# Substitutions in a minibinder against a halobacterial DUF433 protein

The target was a DUF433 domain-containing protein from Halobacteria.

Target sequence: MTTIVSDQDTRSGSPRIEGTRITVLDIKRRVVDNDDDPHVVAGEYDLSVSDVFYALSYYYDHREEFQAHERDAERRRRDGEQRTRERLGLANDRGESAEEAD

Starting binder sequence: MSRQIEIIARDKKTKKPIFAVDIEIFPDFAVVEAIRGDDEIFEKIENIVYDKLIETGLGKISVDELVKEIAELLKKELSEIFKGFEFEVYID

Modelled complex:
Amino acid sequence: MTTIVSDQDTRSGSPRIEGTRITVLDIKRRVVDNDDDPHVVAGEYDLSVSDVFYALSYYYDHREEFQAHERDAERRRRDGEQRTRERLGLANDRGESAEEAD
Amino acid sequence: MSRQIEIIARDKKTKKPIFAVDIEIFPDFAVVEAIRGDDEIFEKIENIVYDKLIETGLGKISVDELVKEIAELLKKELSEIFKGFEFEVYID
Repeated sequence: MTTIVSDQDTRSGSPRIEGTRITVLDIKRRVVDNDDDPHVVAGEYDLSVSDVFYALSYYYDHREEFQAHERDAERRRRDGEQRTRERLGLANDRGESAEEAD
Repeated sequence: MSRQIEIIARDKKTKKPIFAVDIEIFPDFAVVEAIRGDDEIFEKIENIVYDKLIETGLGKISVDELVKEIAELLKKELSEIFKGFEFEVYID
């Protein structure tokens, strides 16, 4: 029987198949977004086809929660990109005193 | 396109997490998400990740190679800090 679990310290709390690190979103992205064959996805993740379809059903039953998670992830990516850009700017400012050979 | 590194340290007896961070690596930027633990350790992790990204990332090597190099460096640099704990570094 397929069980979906979540805990904050594994895959950032993303719901996953118990006993694996494979998340519901991993499966949704492969099967729904990329249109991959569920049987191929199951084989690659060492899951049953039942596990794959159960995860997809779970996604649609909790769609709003997943969509909120995806919005938060998108915001964190934008913040991370901005933070990286700022770090590059700080590295350039420090280059005057360190004389970079690169 | 991106790869993730998850780092967790747990108390050996209780198995409760005392430190956790999630790192997403792109060719030209990184996202470090602090989950649990000491801010000084998160700052050390950020410095390691961004220094490595600037040194060998920015499209110069594949994301798969970059994530492996960063994970190895983090494992090495953090192992002394967490040597009393169950310390794991995962690449997802």

Every structure described here, and every gain or loss in binding, was a computational estimate rather than a measurement.

## Trial 1: Y90D

Y90D was expected to weaken binding greatly compared with the starting design, which served as the reference, meaning the best design so far. Tyr90, on the binder's fourth strand, had lain against the target's Arg21. An aspartate might seem a natural partner for arginine, but the variant could not be placed reliably on the target. Probably the broad ring offered Arg21 a surface that a short carboxylate could not replace. Tyr90 stayed.

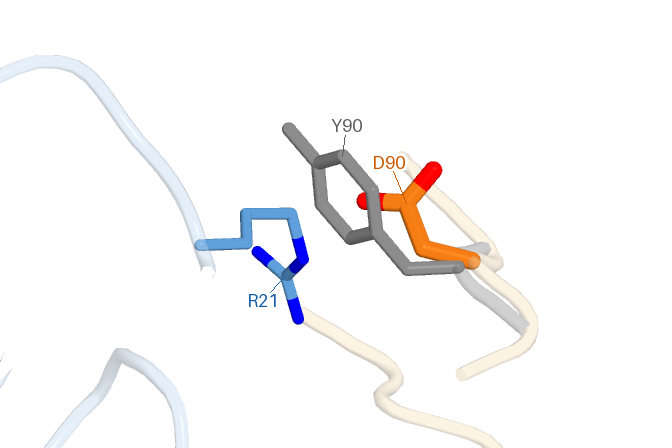
Y90D, overlaid on the reference pose beside target Arg21, with the old side chain in gray, the new one in orange and the target in blue. Here and below, any dashes link polar atoms that lie close in one sampled model; some don't hold up in repeat predictions, and the text doesn't count them.

## Trial 2: D22Q/D92E

In a word, the prediction for D22Q/D92E was worse. Asp22, on the binder's second strand, had hydrogen-bonded to target Ser12, while the binder's C-terminal Asp92 had formed salt bridges with target Arg11 and Arg21. Both substitutions lengthened a side chain, and D22Q also removed a charge. The extra reach may have spoiled closely fitted polar contacts, but the variant's position was uncertain and neither change was tested alone. The pair was dropped.

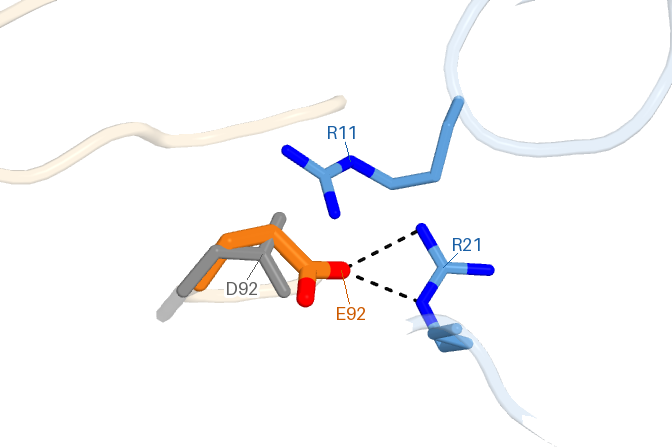
D92E with the target's Arg11 and Arg21.

## Trial 3: F29M

F29M probably left the binder holding the target less tightly, according to the prediction. Phe29, on the binder's third strand, had rested along a target helix, against Arg77, Glu81 and Thr84. With methionine there, no dependable binding arrangement emerged. Hydrophobicity alone was apparently insufficient, perhaps because a flexible chain covers that surface less well than a rigid ring. The reference kept Phe29.

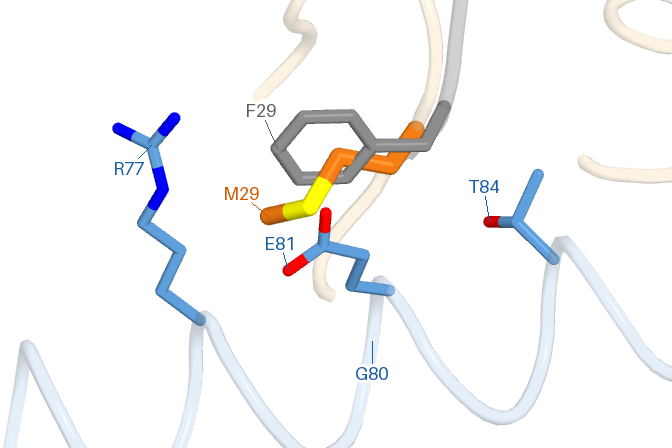
F29M among target residues Arg77, Gly80, Glu81 and Thr84.

## Trial 4: E6W

E6W rendered the binder far less potent in predicted binding. Glu6, on the binder's first strand, had made salt bridges with target Arg11 and Arg21, and had also leaned on Arg11 and hydrogen-bonded to its backbone. Tryptophan has neither the charge nor the acceptor oxygens for that role, which likely explains why the variant found no convincing place on the target. It was not kept.

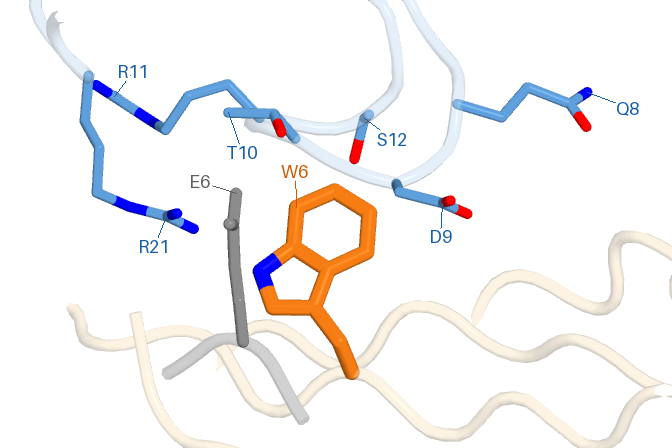
E6W with the target's Gln8, Asp9, Thr10, Arg11, Ser12 and Arg21.

## Trial 5: R10E/Y90W

With R10E/Y90W introduced, what we saw was looser predicted binding. Arg10, on the binder's first strand, had only grazed target Thr10, and the glutamate made no lasting contact. Binder Trp90 still lay against target Arg21. Elsewhere, binder Ile8 lost contact with target Asp9, while binder Ile54 gained one with target Arg87. A new negative charge near the target's acidic Asp9 may have been unwelcome, or the larger ring may have fitted less well. Neither substitution was carried forward.

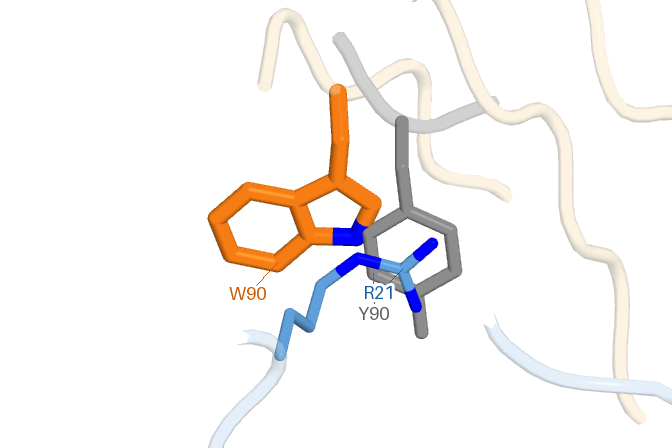
Y90W beside the target's Arg21.

## Trial 6: A30R/E33Y

If A30R/E33Y were made, the prediction said, binding would probably be severely compromised. Both positions lay on the binder's third strand. Ala30 had hydrogen-bonded through its backbone to target Thr84, and Glu33 had lain against target Arg76 in a salt bridge. Tyrosine could not preserve that charge pair, and arginine brought bulk and positive charge toward an arginine-rich helix. Either could have done the damage, and the modelled complex was too uncertain to say which. The reference stood.

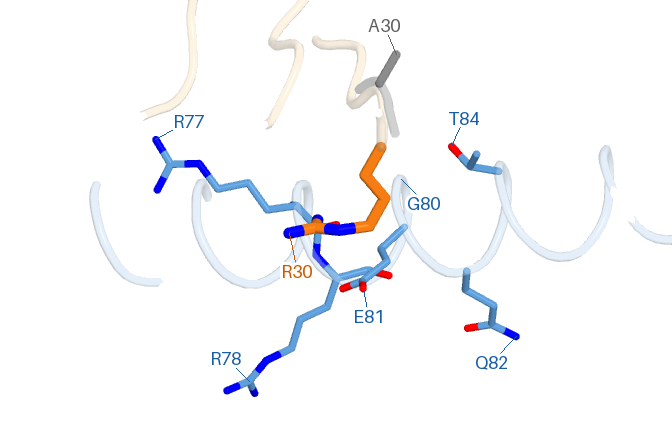
A30R, overlaid on the reference pose, with target Arg77, Arg78, Gly80, Glu81, Gln82 and Thr84.

## Trial 7: V31Q

V31Q was expected to weaken binding. Val31, also on the binder's third strand, had nestled against target Arg76 and Arg77, and the variant had no well-defined position. Valine favors strands and can sit against the aliphatic stems of arginines, so a longer, polar glutamine plausibly served both purposes less well. Val31 was retained.

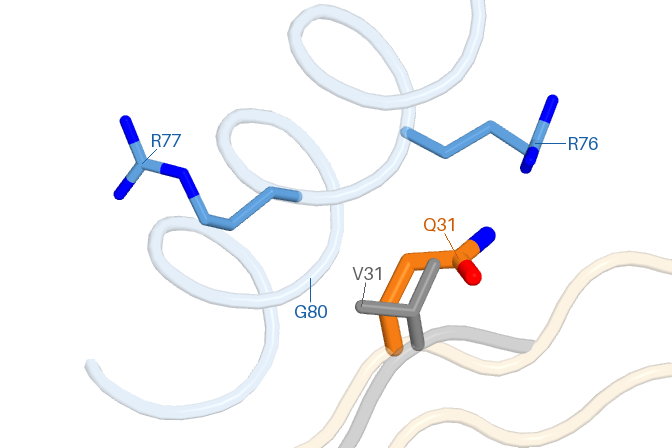
V31Q with the target's Arg76, Arg77 and Gly80.

## Trial 8: E6F

Summed up briefly, the predicted outcome of E6F was much worse. The binder again gave up the carboxylate that had engaged target Arg11 and Arg21, and again could not be docked with confidence. Since a smaller ring also fared badly, the loss of glutamate's charge and hydrogen bonding seemed a likelier cause than tryptophan's particular bulk. Glu6 stayed.

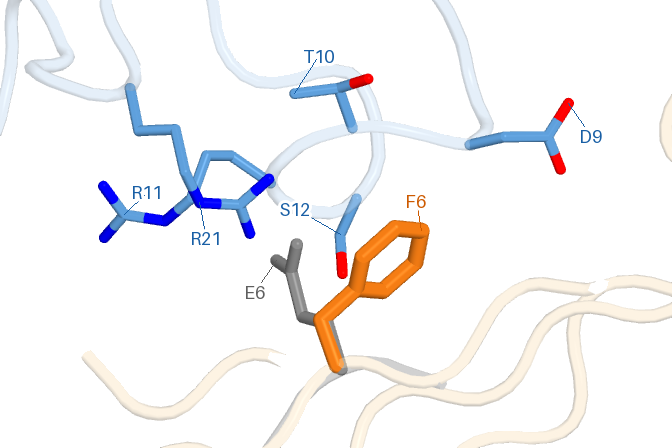
E6F with target residues Asp9, Thr10, Arg11, Ser12 and Arg21.

## Trial 9: F29A/Y50H

By the computed estimate, F29A/Y50H probably left the binder gripping the target far less tightly. Binder Phe29 had covered target Arg77, Glu81 and Thr84, and Tyr50, on the binder's first helix, had continued that coverage over target Thr84 and Arg87. One ring was removed and the other became smaller and more polar, and no trustworthy complex resulted. The lost surface against the target helix was the likely cause, though each substitution's share was unknown. Both were discarded.

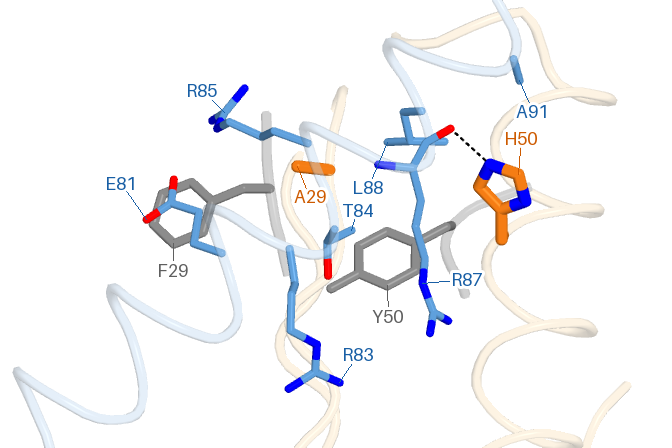
F29A/Y50H with the target's Glu81, Arg83, Thr84, Arg85, Arg87, Leu88 and Ala91.

## Trial 10: A20Q

A20Q rendered the binder more potent in predicted binding. Ala20, on the binder's second strand, had scarcely reached target Asp9. Glutamine lay against that residue and hydrogen-bonded to the backbone of target Gln8, so its length and amide probably put a gap beside the loop to use.

The surrounding contacts shifted too. Binder Gln4 gained a hydrogen bond to target Arg11, and the salt bridge to target Asp9 passed from binder Arg36 to binder Arg10. This variant became the reference.

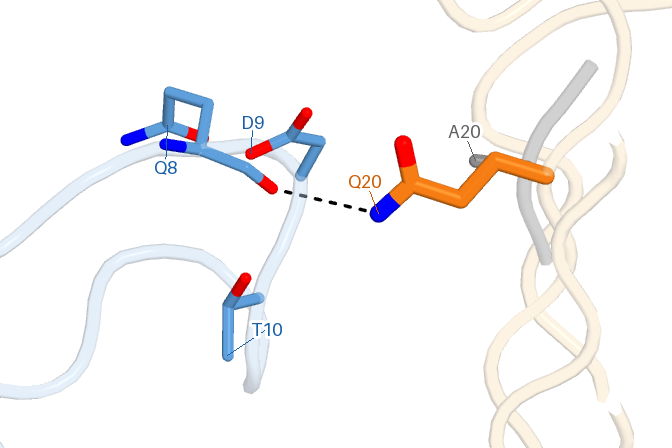
A20Q beside target Gln8, Asp9 and Thr10.

## Trial 11: Y90R

Introducing Y90R gave much looser predicted binding. The ring that had supported target Arg21 was replaced by a like charge, and the binder's placement became unreliable. Repulsion may have contributed, but aspartate had also done badly here, so the simpler reading was that the position needed an aromatic face. The reference was unchanged.

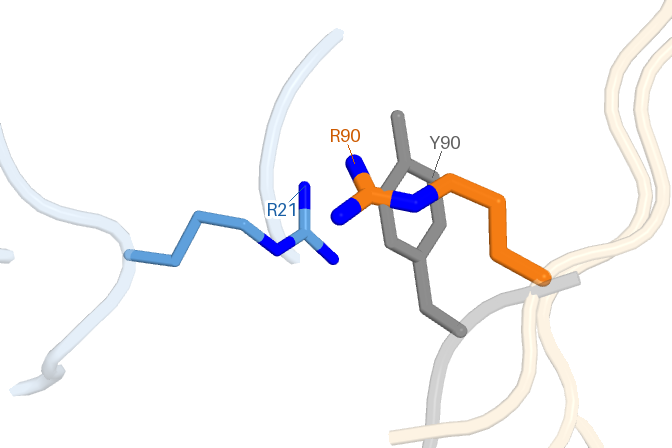
Y90R next to the target's Arg21.

## Trial 12: R10L/Y50R

Had R10L/Y50R been made, binding would be expected to suffer badly. Binder Arg10 by now lay against target Asp9 in a salt bridge, which leucine could not form. At binder position 50, a positive charge replaced the ring that had covered target Thr84 and Arg87. Both changes looked chemically unfavorable, but they came together and yielded no credible bound structure, so the blame could not be divided. Neither was kept.

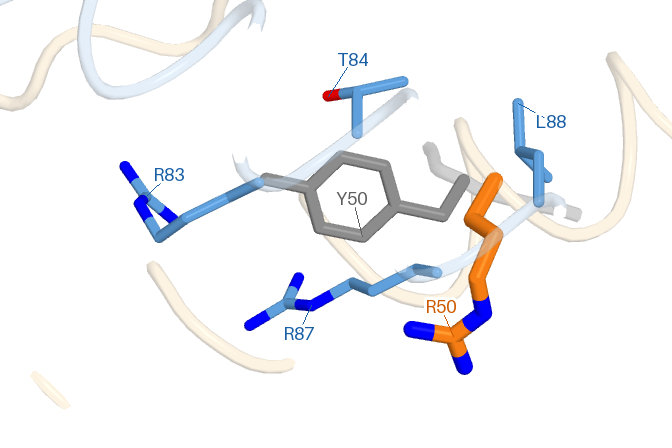
Y50R with target residues Arg83, Thr84, Arg87 and Leu88.

## Trial 13: Q4E/R36E

Q4E/R36E was expected to improve binding. On the binder's first strand, the hydrogen bond from Gln4 to target Arg11 became a salt bridge from Glu4, with almost no change in side-chain shape. On its third strand, Arg36 had only brushed target Asp9, and Glu36 made no persistent contact. The new charge pair was the most visible explanation, although R36E may also have helped by making the binder more negative opposite an arginine-rich site. Both substitutions joined A20Q in the reference.

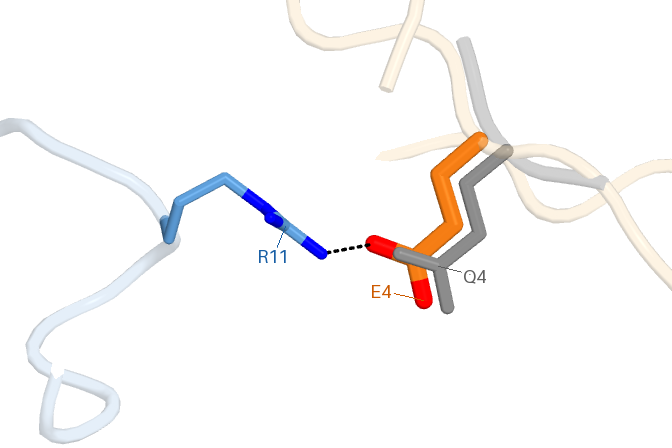
Q4E beside the target's Arg11.

## Trial 14: E6W/F29Y

The one-word prediction for E6W/F29Y was worse. In this reference, binder Glu6 had hydrogen-bonded to the backbone of target Arg11 and Ser12 and paired with target Arg21. Trp6 merely rested against Arg11 and Ser12. Binder Tyr29 kept contact with target Glu81 and Thr84 but lost Arg77. Binder Ile8 also came away from target Asp9, and binder Asp22 lost its hydrogen bond to target Ser12.

As in trial 4, bulk at position 6 seemed a poor exchange for polar bonds. The milder penalty could not be credited to F29Y, because the reference had changed as well. The pair was set aside.

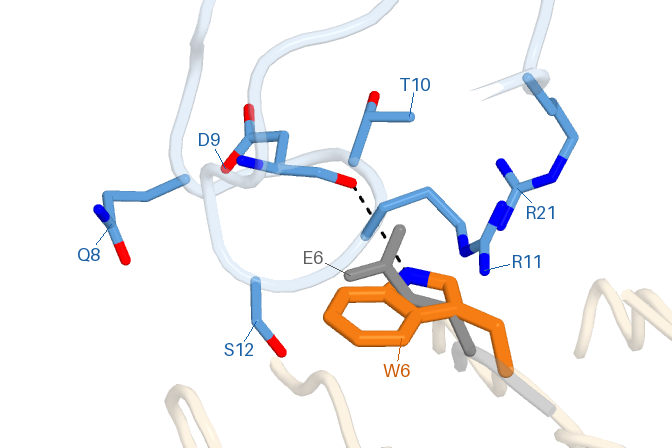
E6W among target Gln8, Asp9, Thr10, Arg11, Ser12 and Arg21.

## Trial 15: M1N/I54L

M1N/I54L probably left the binder less tightly bound, as modelled. The binder's N-terminal Met1 had touched target Asn34, whereas asparagine found no steady partner. On the binder's first helix, Ile54 had contacted target Arg87 and Leu88, and leucine kept only Leu88. Binder Glu6 regained close contact with target Arg11, apparently without making up the difference. Either loss of packing might have mattered, and the reference stayed as it was.

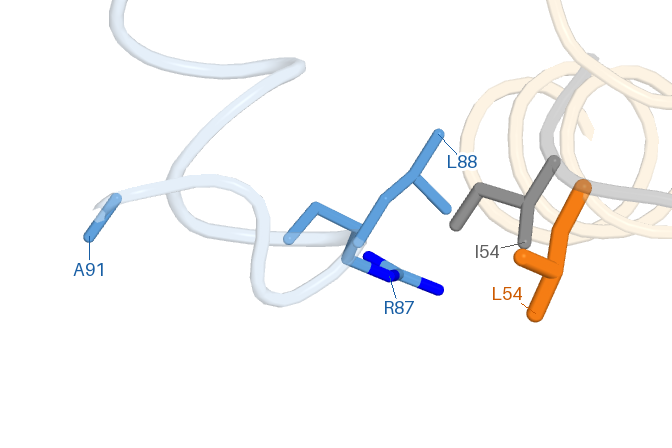
I54L with the target's Arg87, Leu88 and Ala91.

## Trial 16: I54K

I54K made the binder more potent at binding the target, by prediction. Binder Lys54 lay against target Leu88, presumably through its aliphatic stem, but gave up isoleucine's contact with target Arg87. Binder Glu33 also stopped packing closely against target Arg76. These contacts did not explain the gain. They did suggest that losing Arg87 from position 54 was not enough by itself to account for the previous trial. I54K was carried into the reference.

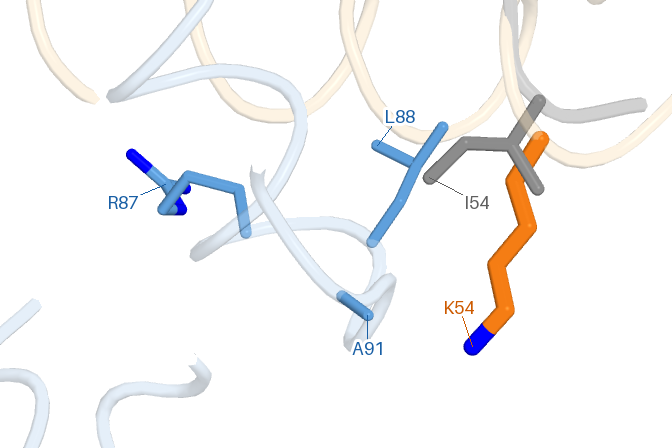
I54K beside target Arg87, Leu88 and Ala91.

## Trial 17: Q20A/D92Q

Once Q20A/D92Q was introduced, we saw far looser computed binding. Returning binder position 20 to alanine removed the hydrogen bond to the backbone of target Gln8. Binder Gln92 still touched target Arg11 and hydrogen-bonded to it, but the salt bridges to Arg11 and Arg21 were gone. Around target Asp9, binder Ile8 lost contact, binder Pro17 gained it, and binder Arg10 found a hydrogen bond to the backbone.

Trial 10 had already favored Gln20 over alanine, and removing a charge between two arginines probably added to the cost. The reference kept Gln20 and Asp92.

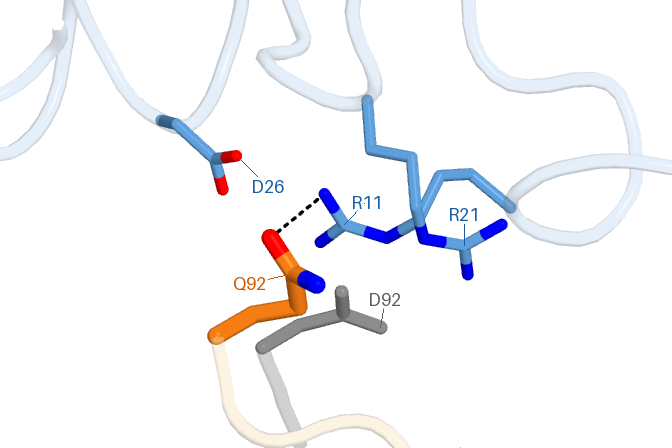
D92Q with the target's Arg11, Arg21 and Asp26.

## Trial 18: D28Y/L53M

If D28Y/L53M were made, the prediction indicated, binding would probably be improved. Asp28, in a binder loop, had sat close to the like charge of target Glu81, and the neutral tyrosine only skimmed target Thr84. On the binder's first helix, Leu53 had lightly touched target Thr84 and Leu88, and methionine just reached Leu88. Binder Phe29 gained contact with target Gly80, as did binder Pro17 with target Asp9.

With so little direct contact from either new side chain, relief of repulsion was a plausible explanation, though a contribution from L53M could not be excluded. Both entered the reference.

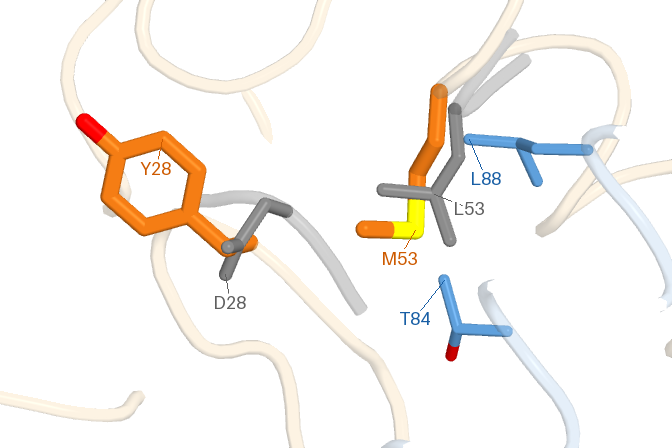
D28Y/L53M with target Thr84 and Leu88.

## Trial 19: D22Y/Y28F

D22Y/Y28F was expected to weaken binding. Binder Asp22 had hydrogen-bonded to target Ser12, and tyrosine made only glancing contact there. Binder Phe28 brushed target Thr84 much as Tyr28 had, while binder Glu6 gained contact with target Thr10. The lost hydrogen bond was the likelier cause, in keeping with trial 2, although position 22 was never changed alone. Neither substitution was kept.

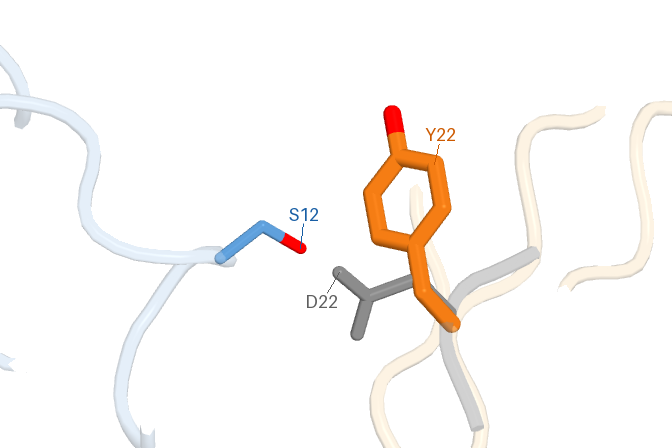
D22Y beside the target's Ser12.

## The resulting design

The best design was the reference established in trial 18, carrying Q4E/A20Q/D28Y/R36E/L53M/I54K. It was predicted to bind far better than the starting design, and its interface was modelled with confidence.

Final binder sequence: MSREIEIIARDKKTKKPIFQVDIEIFPYFAVVEAIEGDDEIFEKIENIVYDKMKETGLGKISVDELVKEIAELLKKELSEIFKGFEFEVYID

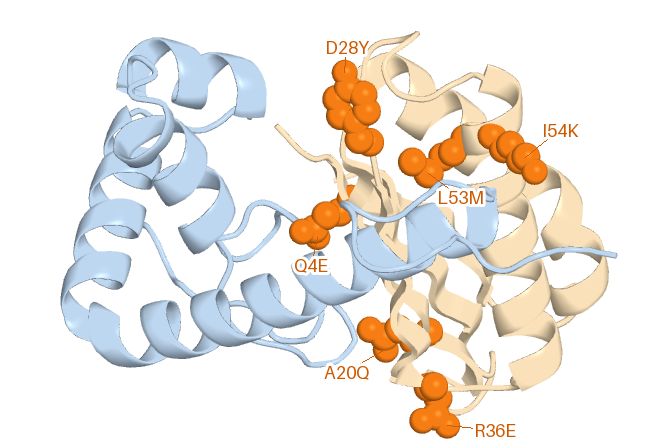
The whole final complex, with the target in pale blue, the binder in pale orange and the side chains that differ from the start as orange spheres.

## What this target wants from a binder

At the target's loops, the predictions favored well-placed polar groups. Binder Glu4, Glu6 and Asp92 supplied carboxylates to the patch formed by target Arg11 and Arg21, and binder Tyr90 gave Arg21 an aromatic face. Binder Gln20 reached the backbone of target Gln8, binder Asp22 hydrogen-bonded to target Ser12, and binder Ile8, Arg10 and Pro17 gathered around target Asp9.

Along the target helix from Arg76 to Leu88, they favored a nonpolar surface edged with acids. The binder's Phe26, Phe29, Val31 and Tyr50 provided that surface, its Glu24, Glu33 and Glu46 paired with the target's arginines, and its Ala30 backbone and Asn47 added hydrogen bonds. Binder Lys54 and Leu58 met target Leu88. Several of these residues were never varied, so their roles rested on the modelled contacts alone. A neutral residue at binder position 28, near target Glu81, also seemed preferable to an acid, though that evidence came from a paired substitution.

The predictions most clearly disfavored aromatic residues at binder position 6, either charge at 90, methionine at 29 and glutamine at 31. Paired substitutions argued more tentatively against disturbing the binder's Asp22, Asp92 or Tyr50, or pointing new arginines at the target helix. Overall, they favored preserving the existing rings and salt bridges while adding polar contacts where a side chain fell short or lacked a complementary charge.